A tryptophan near the start of a helix was the most distinctive residue of the site, lying among the leucines and proline of that helix and beside a strand of alternating valines and arginines. The site belonged to a DUF1990 domain-containing protein from Actinomycetes.

Target sequence: MTRDELPLEARSFSRGVEGVSRPDRLAESLRAGFRVFERRVLIGTGNDRWNFARREALSWGIKRRSGFTVERPGRENGDDRRVVARDNAWIAVAIGPVRVREPVRVVWAVDDESRAGFAYATLAGHPVSGEEAFIVERGADDTVWLRIRSVSRAGDGAWRLLYPLLRLAQGLARSRYFRALAGVIGDAQSGRE

Starting binder sequence: MIELEDLTEEDLRAIFETLYENNPSYREAYDRIVNSGDVDIDDEVLTRAAYFAIDALIEYVME

Computed backbone of the complex, before any changes:
């Protein structure tokens, strides 16, 4: 693979991705071929669910529990620290015999009493271009929700030829994301890493 | 395991332009997804196109 050999820290965002999720730029994003997915599902209730979901959402837990591996350069041994804006990562997933490894950067994070999570955007060399946000939310009625919003298109150049495969991967991943934080807390919480 | 990042742009074009030209089912799914931004494609159509893509990748790498 030789499409982009720059180290992760030096990579630029994918073409057209900066600001792609801004509400005031939606028409421009759609004209550039980006598509929007957004869904919010109930994942549980109560303090234990909230505290668990908050910790996992801020530490790549949704990805890891969904079958992805996450490599965080510059963060060694025992790296369970909360994500912050500008964190870089490689995210990898297998689709049958094909492995896809994706460079990303966190663009913002939120962590308050009722919302926790972050958004990341794709870096140059990513098969898909876009931004994806994973936010857990706690309602006044003690419900806990996972909201996922993504704005994405096929990556530049030859990546467009793979888009049916990448769309299948997105669909399978999304169903796993929504179940990642809804299960039994404890044994499942110690996780797949 | 096929590491997708190991393929060059030339590899990808050789594989998938041939697939696009010779496989009507793949071409239909690709055009709907890429040209229309279509999110209402039947799962069966998408799945079949993706399996054609996987098979083409395997054939190219395993020669």

The binder had 63 residues and three helices. Its N-terminal tail paired with the target's Pro97 and Arg99 through backbone hydrogen bonds, while its helices gathered around the target's Ala158 to Leu168, a stretch that included the tryptophan, Trp159. Every structure and effect described here came from prediction, not measurement. Each variant was compared with the reference, the best design up to that point, and all mutations were in the binder.

## Variant 1: positions 4 and 12

This variant had tyrosine in place of Leu4 and phenylalanine in place of Leu12. Both leucines had touched the target's Trp159 and Leu162, and Leu4 also its Val98 and Val100. It was predicted to bind worse. No reliable binding arrangement emerged, perhaps because one or both rings crowded this hydrophobic cluster.

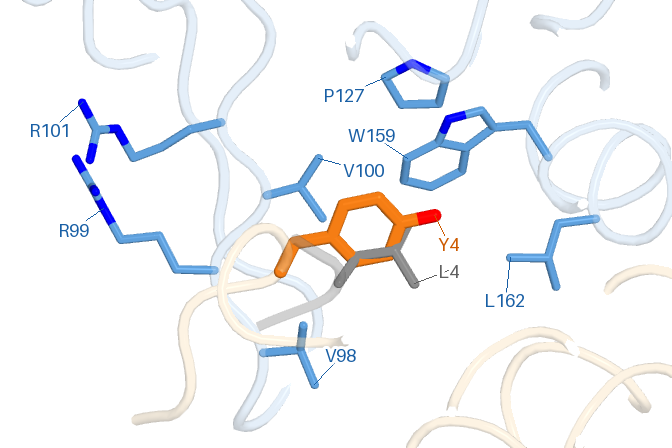
Tyrosine (orange) in place of Leu4 (gray), with target residues in blue, including Val98, Val100, Trp159 and Leu162. Throughout, dashed lines are the polar contacts of just the one model drawn; the description keeps to bonds found in a majority of the models.

## Variant 2: positions 9 and 16

Aspartate stood in place of Glu9, which had rested on the target's Ala158, and histidine in place of Phe16, which had covered the target's Leu161 and Leu162. The variant underperformed in silico and could not be placed on the target with confidence. A polar ring may have suited the leucines poorly, though neither mutation was tested alone.

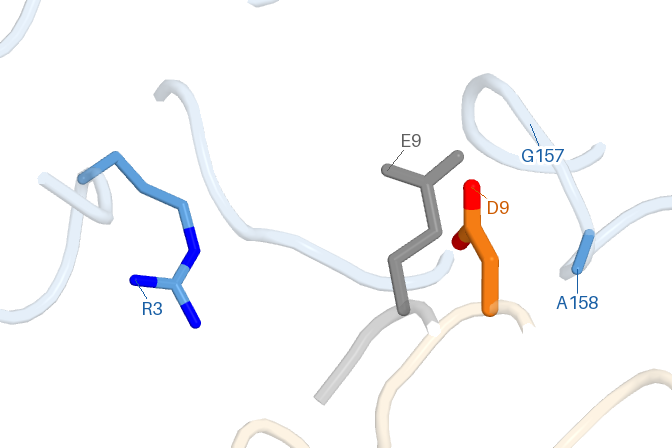
Aspartate in place of Glu9, with the target's Gly157 and Ala158.

## Variant 3: position 33

The only mutation was leucine in place of Ile33, a second-helix residue lying against the target's Tyr163, Pro164 and Arg167. Predicted binding was greatly improved, and this became the reference. Leu33 kept the same partners, while the binder's Ala29 gained contact with Pro164 and its Leu4 lost the target's Leu162. Leucine favors helices more than isoleucine does and may have let this one settle better, but the contacts hardly explained so large a gain.

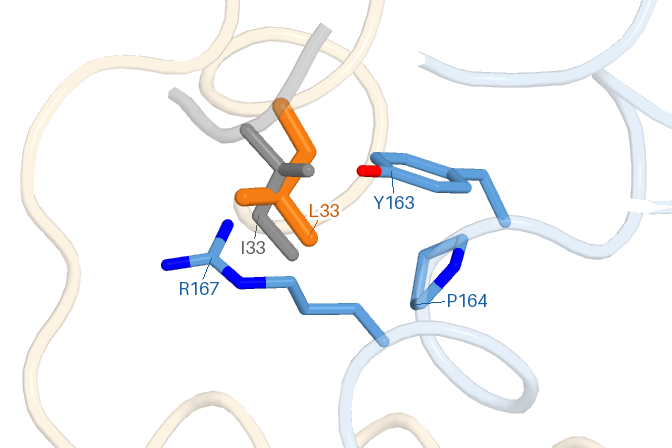
Leucine in place of Ile33, with the target's Tyr163, Pro164 and Arg167.

## Variant 4: positions 5 and 37

Threonine was put in place of Glu5, which had formed a salt bridge with the target's Arg101, and aspartate in place of Gly37, a loop residue with no lasting target contact. The result was expected to be a much weaker binder. Thr5 only grazed Arg101, Asp37 only brushed the target's Arg35, and the binder's Ala29 left the target's Pro164. The lost salt bridge and the altered loop could not be told apart here as causes.

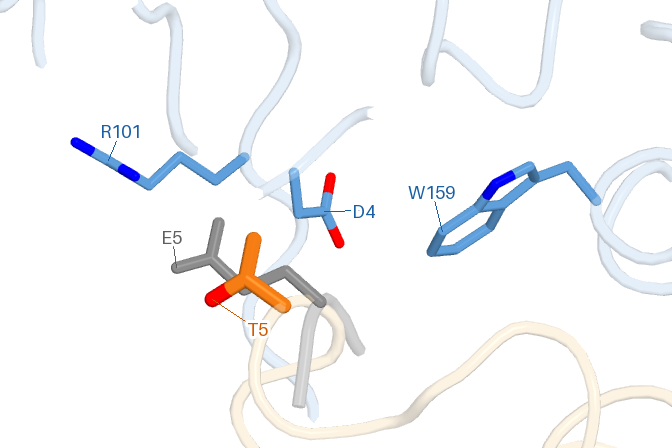
Threonine in place of Glu5, with the target's Asp4, Arg101 and Trp159.

## Variant 5: positions 11 and 43

This variant carried threonine in place of Asp11 and leucine in place of Asp43, neither of which had consistently touched the target. It was predicted to bind far worse. Thr11 stayed clear of the interface, Leu43 scarcely reached the target's Leu168, and the binder's Ala53 lost the target's Leu165. The aspartates may have supported the binder's helices or its attraction to an arginine-rich site.

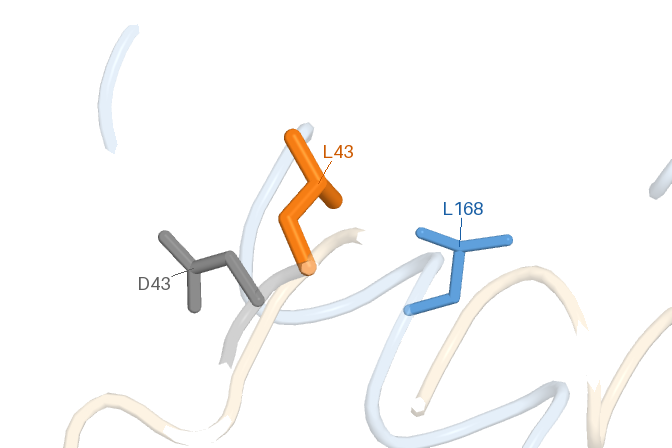
Leucine in place of Asp43, with the target's Leu168.

## Variant 6: positions 2 and 36

Leucine in place of Ile2 was combined with glutamine in place of Ser36. Ile2 had packed against the target's Val98 and made backbone hydrogen bonds to its Pro97 and Arg99, whereas Ser36 had no regular partner. Predicted binding was reduced. Both positions behaved as before, so the contacts offered no explanation.

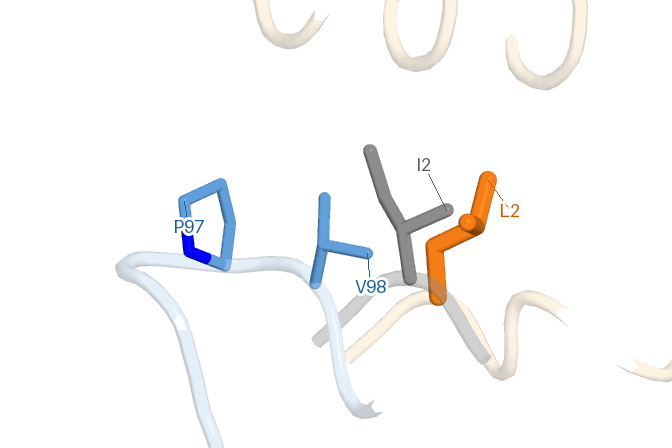
Leucine in place of Ile2, with the target's Pro97 and Val98.

## Variant 7: positions 3 and 46

Arginine went in place of Glu3, the salt-bridge partner of the target's Arg99, and proline in place of Leu46, which had lain on the target's Pro164, Arg167 and Leu168. The variant underperformed badly in silico, yielding no dependable model of the complex. Either like charges facing each other or a proline distorting the third helix could have been responsible.

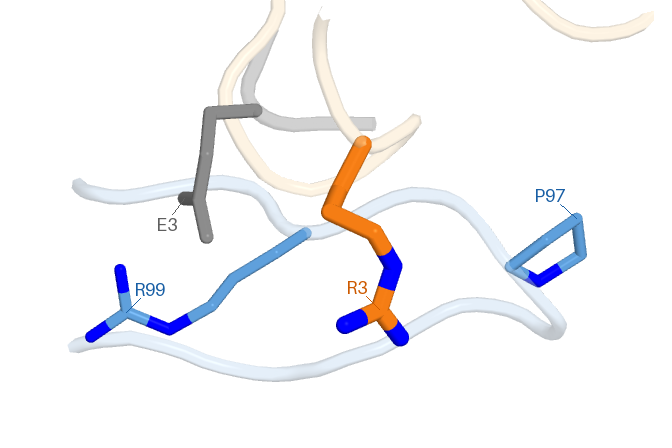
Arginine in place of Glu3, overlaid on the reference's pose, with the target's Pro97 and Arg99.

## Variant 8: positions 2 and 47

Leucine in place of Ile2, beside the target's Val98, was now paired with valine in place of Thr47, which had just skimmed the target's Leu168. A weaker binder was expected. Leu2 kept the strand pairing, and Val47 packed more fully against Leu168. Both variants containing Leu2 had fallen behind, hinting that beta-branched isoleucine better suited an extended backbone, although the mutation was never isolated.

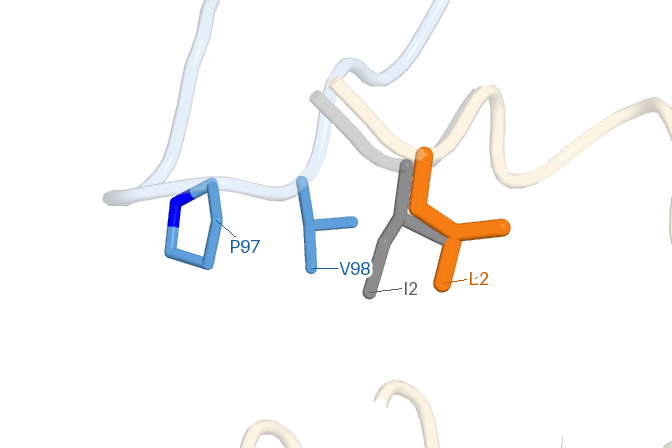
Leucine in place of Ile2, beside the target's Pro97 and Val98.

## Variant 9: positions 36 and 50

Glutamine in place of Ser36, which lay off the interface, accompanied glycine in place of Ala50, which had touched the target's Leu165 and Leu168. This variant outperformed the reference in silico and replaced it, carrying both mutations forward with Leu33. Gln36 found no steady partner, and Gly50 only grazed the two leucines. However, the binder's Tyr51 now met Leu168, and its Asp38 and Asp40 engaged the target's Arg35 by a backbone hydrogen bond and a salt bridge, respectively. Removing a methyl group may have let the third helix shift, but the credit belonged to the pair.

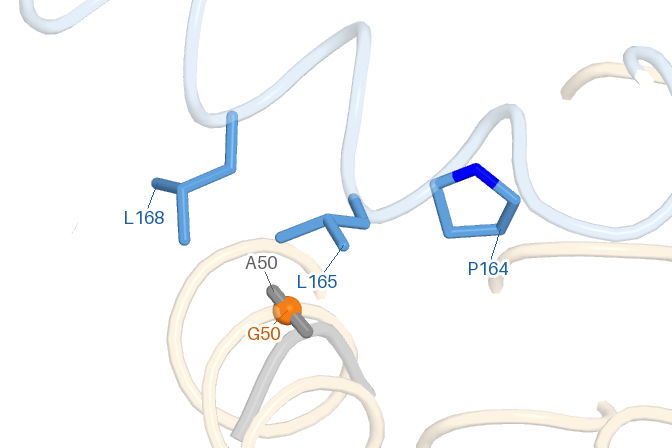
Glycine in place of Ala50, with the target's Pro164, Leu165 and Leu168.

## Variant 10: positions 1 and 46

Tyrosine was placed at the N-terminus in place of Met1, which had touched the target's Pro97, Val98 and Arg99, with phenylalanine in place of Leu46, a neighbor of the target's Pro164, Arg167 and Leu168. Predicted binding was sharply reduced. Tyr1 exchanged Val98 for the target's Ala94, Phe46 lost Leu168, and the binder's Ile2 slipped off Val98. Rigid rings may have fitted less well than the aliphatic chains at one or both positions.

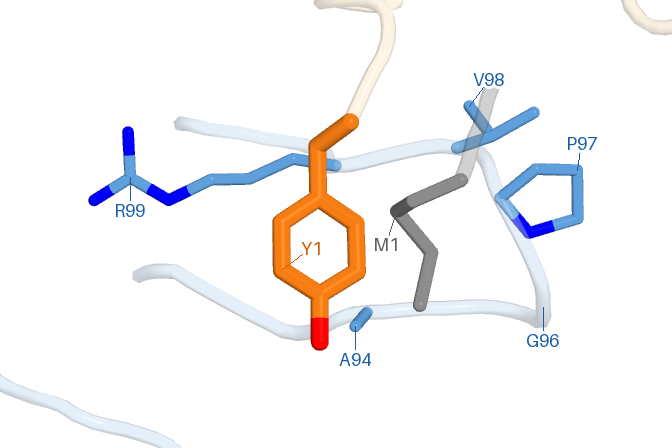
Tyrosine in place of Met1, with the target's Ala94, Pro97, Val98 and Arg99.

## Variant 11: position 53

This variant had just leucine in place of Ala53, which had sat against the target's Leu165. It was predicted to bind much worse. Leu53 additionally reached the target's Leu162, but the binder's Ala29 lost the target's Pro164, and its Asp38 lost packing and a backbone hydrogen bond with the target's Arg35. The extra bulk probably nudged the binder away from its other contacts.

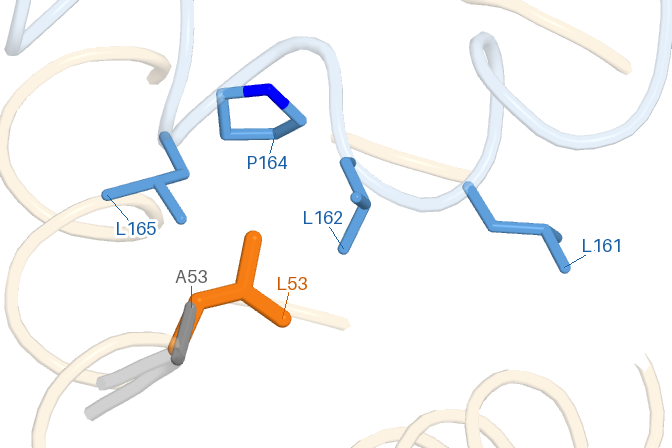
Leucine in place of Ala53, with the target's Leu161, Leu162, Pro164 and Leu165.

## Variant 12: positions 3 and 37

Aspartate was introduced in place of both Glu3, which had packed and paired with the target's Arg99, and Gly37, which had no stable contact. The variant underperformed in silico. Asp3 retained the salt bridge without the packing, and Asp37 found no partner. The binder's Val34 and Asp38 both lost the target's Tyr163, suggesting a disturbance around the loop.

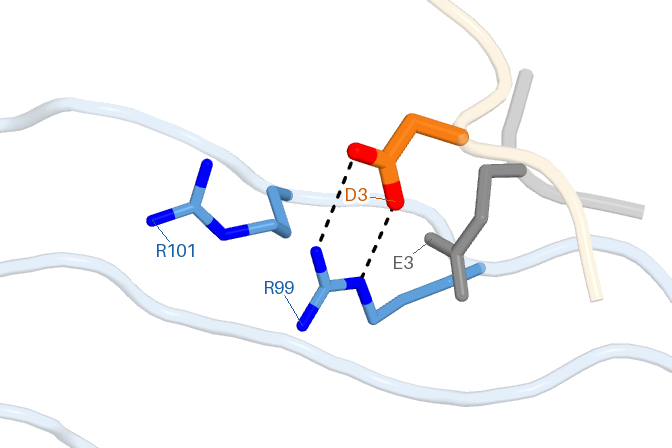
Aspartate in place of Glu3, with the target's Arg99 and Arg101.

## Variant 13: position 37

Aspartate in place of Gly37, a residue without steady target contact, was then tested alone. It was expected to give a weaker binder. Asp37 remained off the interface, yet the binder's Val34 again lost the target's Tyr163, and some tail contacts loosened. The loop may have needed glycine's backbone freedom, or tolerated another charge near the binder's Asp38 and Asp40 poorly. This mutation could have accounted for the decline in variant 12 and part of that in variant 4.

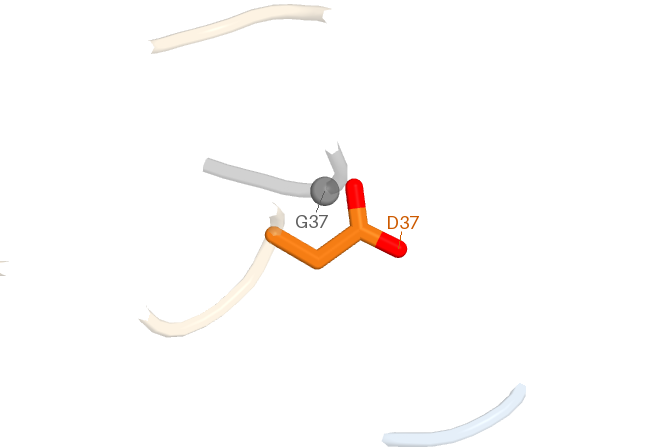
Aspartate in place of Gly37, with no target residue near enough to be drawn.

## Variant 14: positions 4 and 46

Isoleucine in place of Leu4, which had touched the target's Val98, Val100 and Trp159, came with threonine in place of Leu46, which had spanned the target's Pro164, Arg167 and Leu168. The variant was predicted to bind worse. Ile4 preserved its contacts, whereas Thr46 made only glancing contact with Pro164. The short, polar threonine seemed the likelier cause, though it was not isolated.

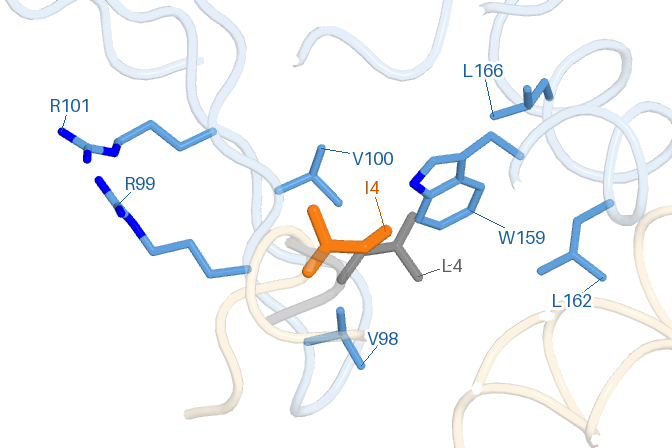
Isoleucine in place of Leu4, with the target's Val98, Arg99, Val100 and Trp159.

## Variant 15: position 5

Here the sole mutation was threonine in place of Glu5, the salt-bridge partner of the target's Arg101. Predicted binding was essentially unchanged, and the reference was retained. Thr5 packed against the target's Pro127 and Trp159 instead. Either the salt bridge contributed little or the new packing compensated, so its loss alone was unlikely to explain variant 4, although that variant had a different parent.

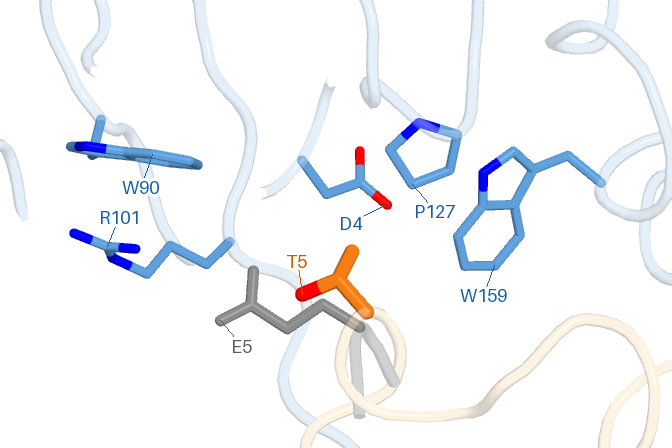
Threonine in place of Glu5, with the target's Arg101, Pro127 and Trp159.

## Variant 16: positions 9 and 57

Aspartate in place of Glu9, which had touched the target's Ala158, was joined by tyrosine in place of Leu57, which had touched the target's Val98. The variant was expected to be a far weaker binder. Asp9 gained a hydrogen bond to the backbone of Ala158 and Tyr57 stayed on Val98, but the binder's Ile2 lost that valine and its Asp38 loosened from the target's Arg35. Tyrosine may have crowded the tail, yet Asp9, also present in variant 2, could not be cleared.

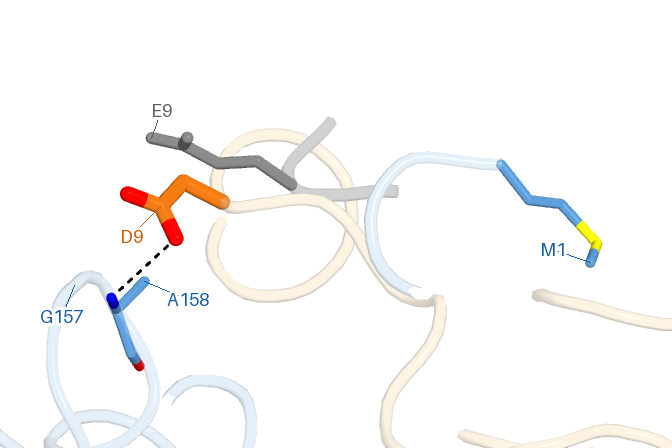
Aspartate in place of Glu9, with the target's Met1, Gly157 and Ala158.

## Variant 17: positions 47 and 53

This variant had valine in place of Thr47, at the fringe of the target's Leu168, and isoleucine in place of Ala53, against the target's Leu165. Predicted binding was reduced. Val47 still barely reached Leu168. Ile53 added contact with the target's Pro164, while the binder's Tyr26 and Tyr30 both lost it. As with leucine, bulk at position 53 appeared to displace other contacts, though Val47 may have contributed.

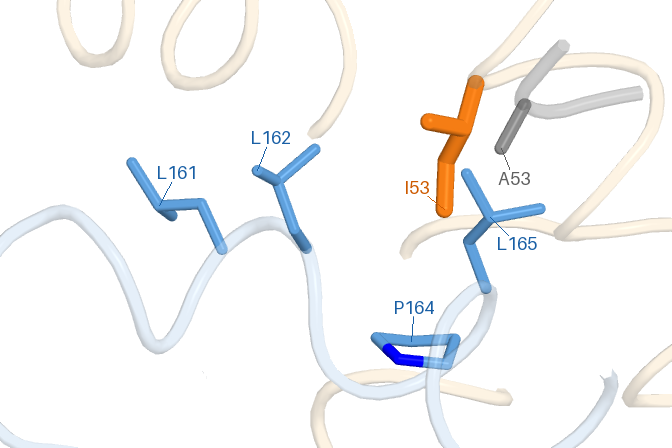
Isoleucine in place of Ala53, with the target's Leu161, Leu162, Pro164 and Leu165.

## Variant 18: positions 33 and 34

Methionine in place of Leu33, which had met the target's Tyr163, Pro164 and Arg167, was combined with isoleucine in place of Val34, which had also touched Tyr163. The variant performed about as well as the reference in silico and was not adopted. Met33 kept all three partners, and Ile34 additionally reached the target's Arg160. Like leucine, methionine favors helices and lacks beta-branching, which may explain the tolerance.

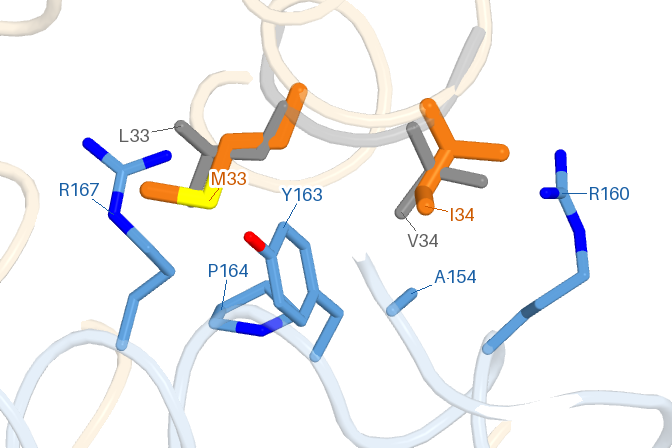
Methionine in place of Leu33 and isoleucine in place of Val34, with the target's Arg160, Tyr163, Pro164 and Arg167.

## What the predictions favored

The best design was variant 9, with leucine in place of Ile33, glutamine in place of Ser36 and glycine in place of Ala50. It had a confidently modelled interface and was predicted to bind far better than the starting design.

Final binder sequence: MIELEDLTEEDLRAIFETLYENNPSYREAYDRLVNQGDVDIDDEVLTRAGYFAIDALIEYVME

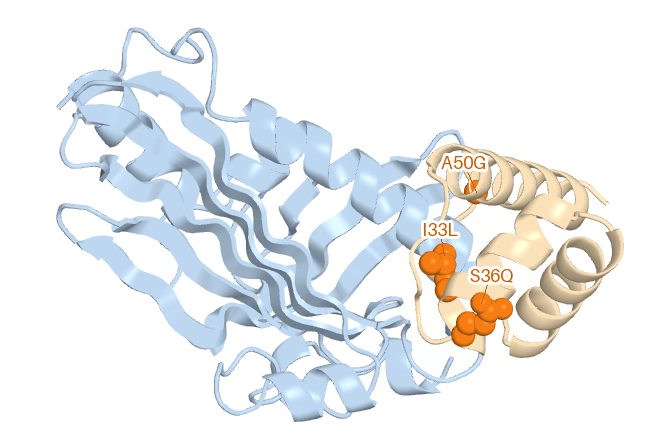
The final complex, with the target in pale blue, the binder in pale orange and the side chains that differ from the start as orange spheres.

Along the target's Pro97 to Val100, the predictions favored a backbone-paired tail with aliphatic side chains at binder positions 1, 2 and 4 and an acid at position 3 facing the target's Arg99. Position 5 accepted glutamate or threonine. The binder's Leu12, Phe16, Tyr26, Tyr30, Leu46, Ile54 and Leu57 supplied the rest of the main hydrophobic surface, though none was tested singly.

Against the target's Tyr163, Pro164 and Arg167, the clearest preference was for leucine over isoleucine at binder position 33, with methionine apparently tolerated. Facing the target's Leu165, small residues were favored: alanine at position 53 and, in company with Gln36, glycine at position 50. The loop fared better with Gly37 than with aspartate, and its Asp38 and Asp40 paired with the target's Arg35.

The predictions argued most directly against bulk at position 53 and aspartate at position 37. On the weaker evidence of paired mutations, they also disfavored aromatic rings in place of the interface's aliphatic residues, replacement of Leu46, a positive charge at position 3 and the joint removal of the binder's Asp11 and Asp43.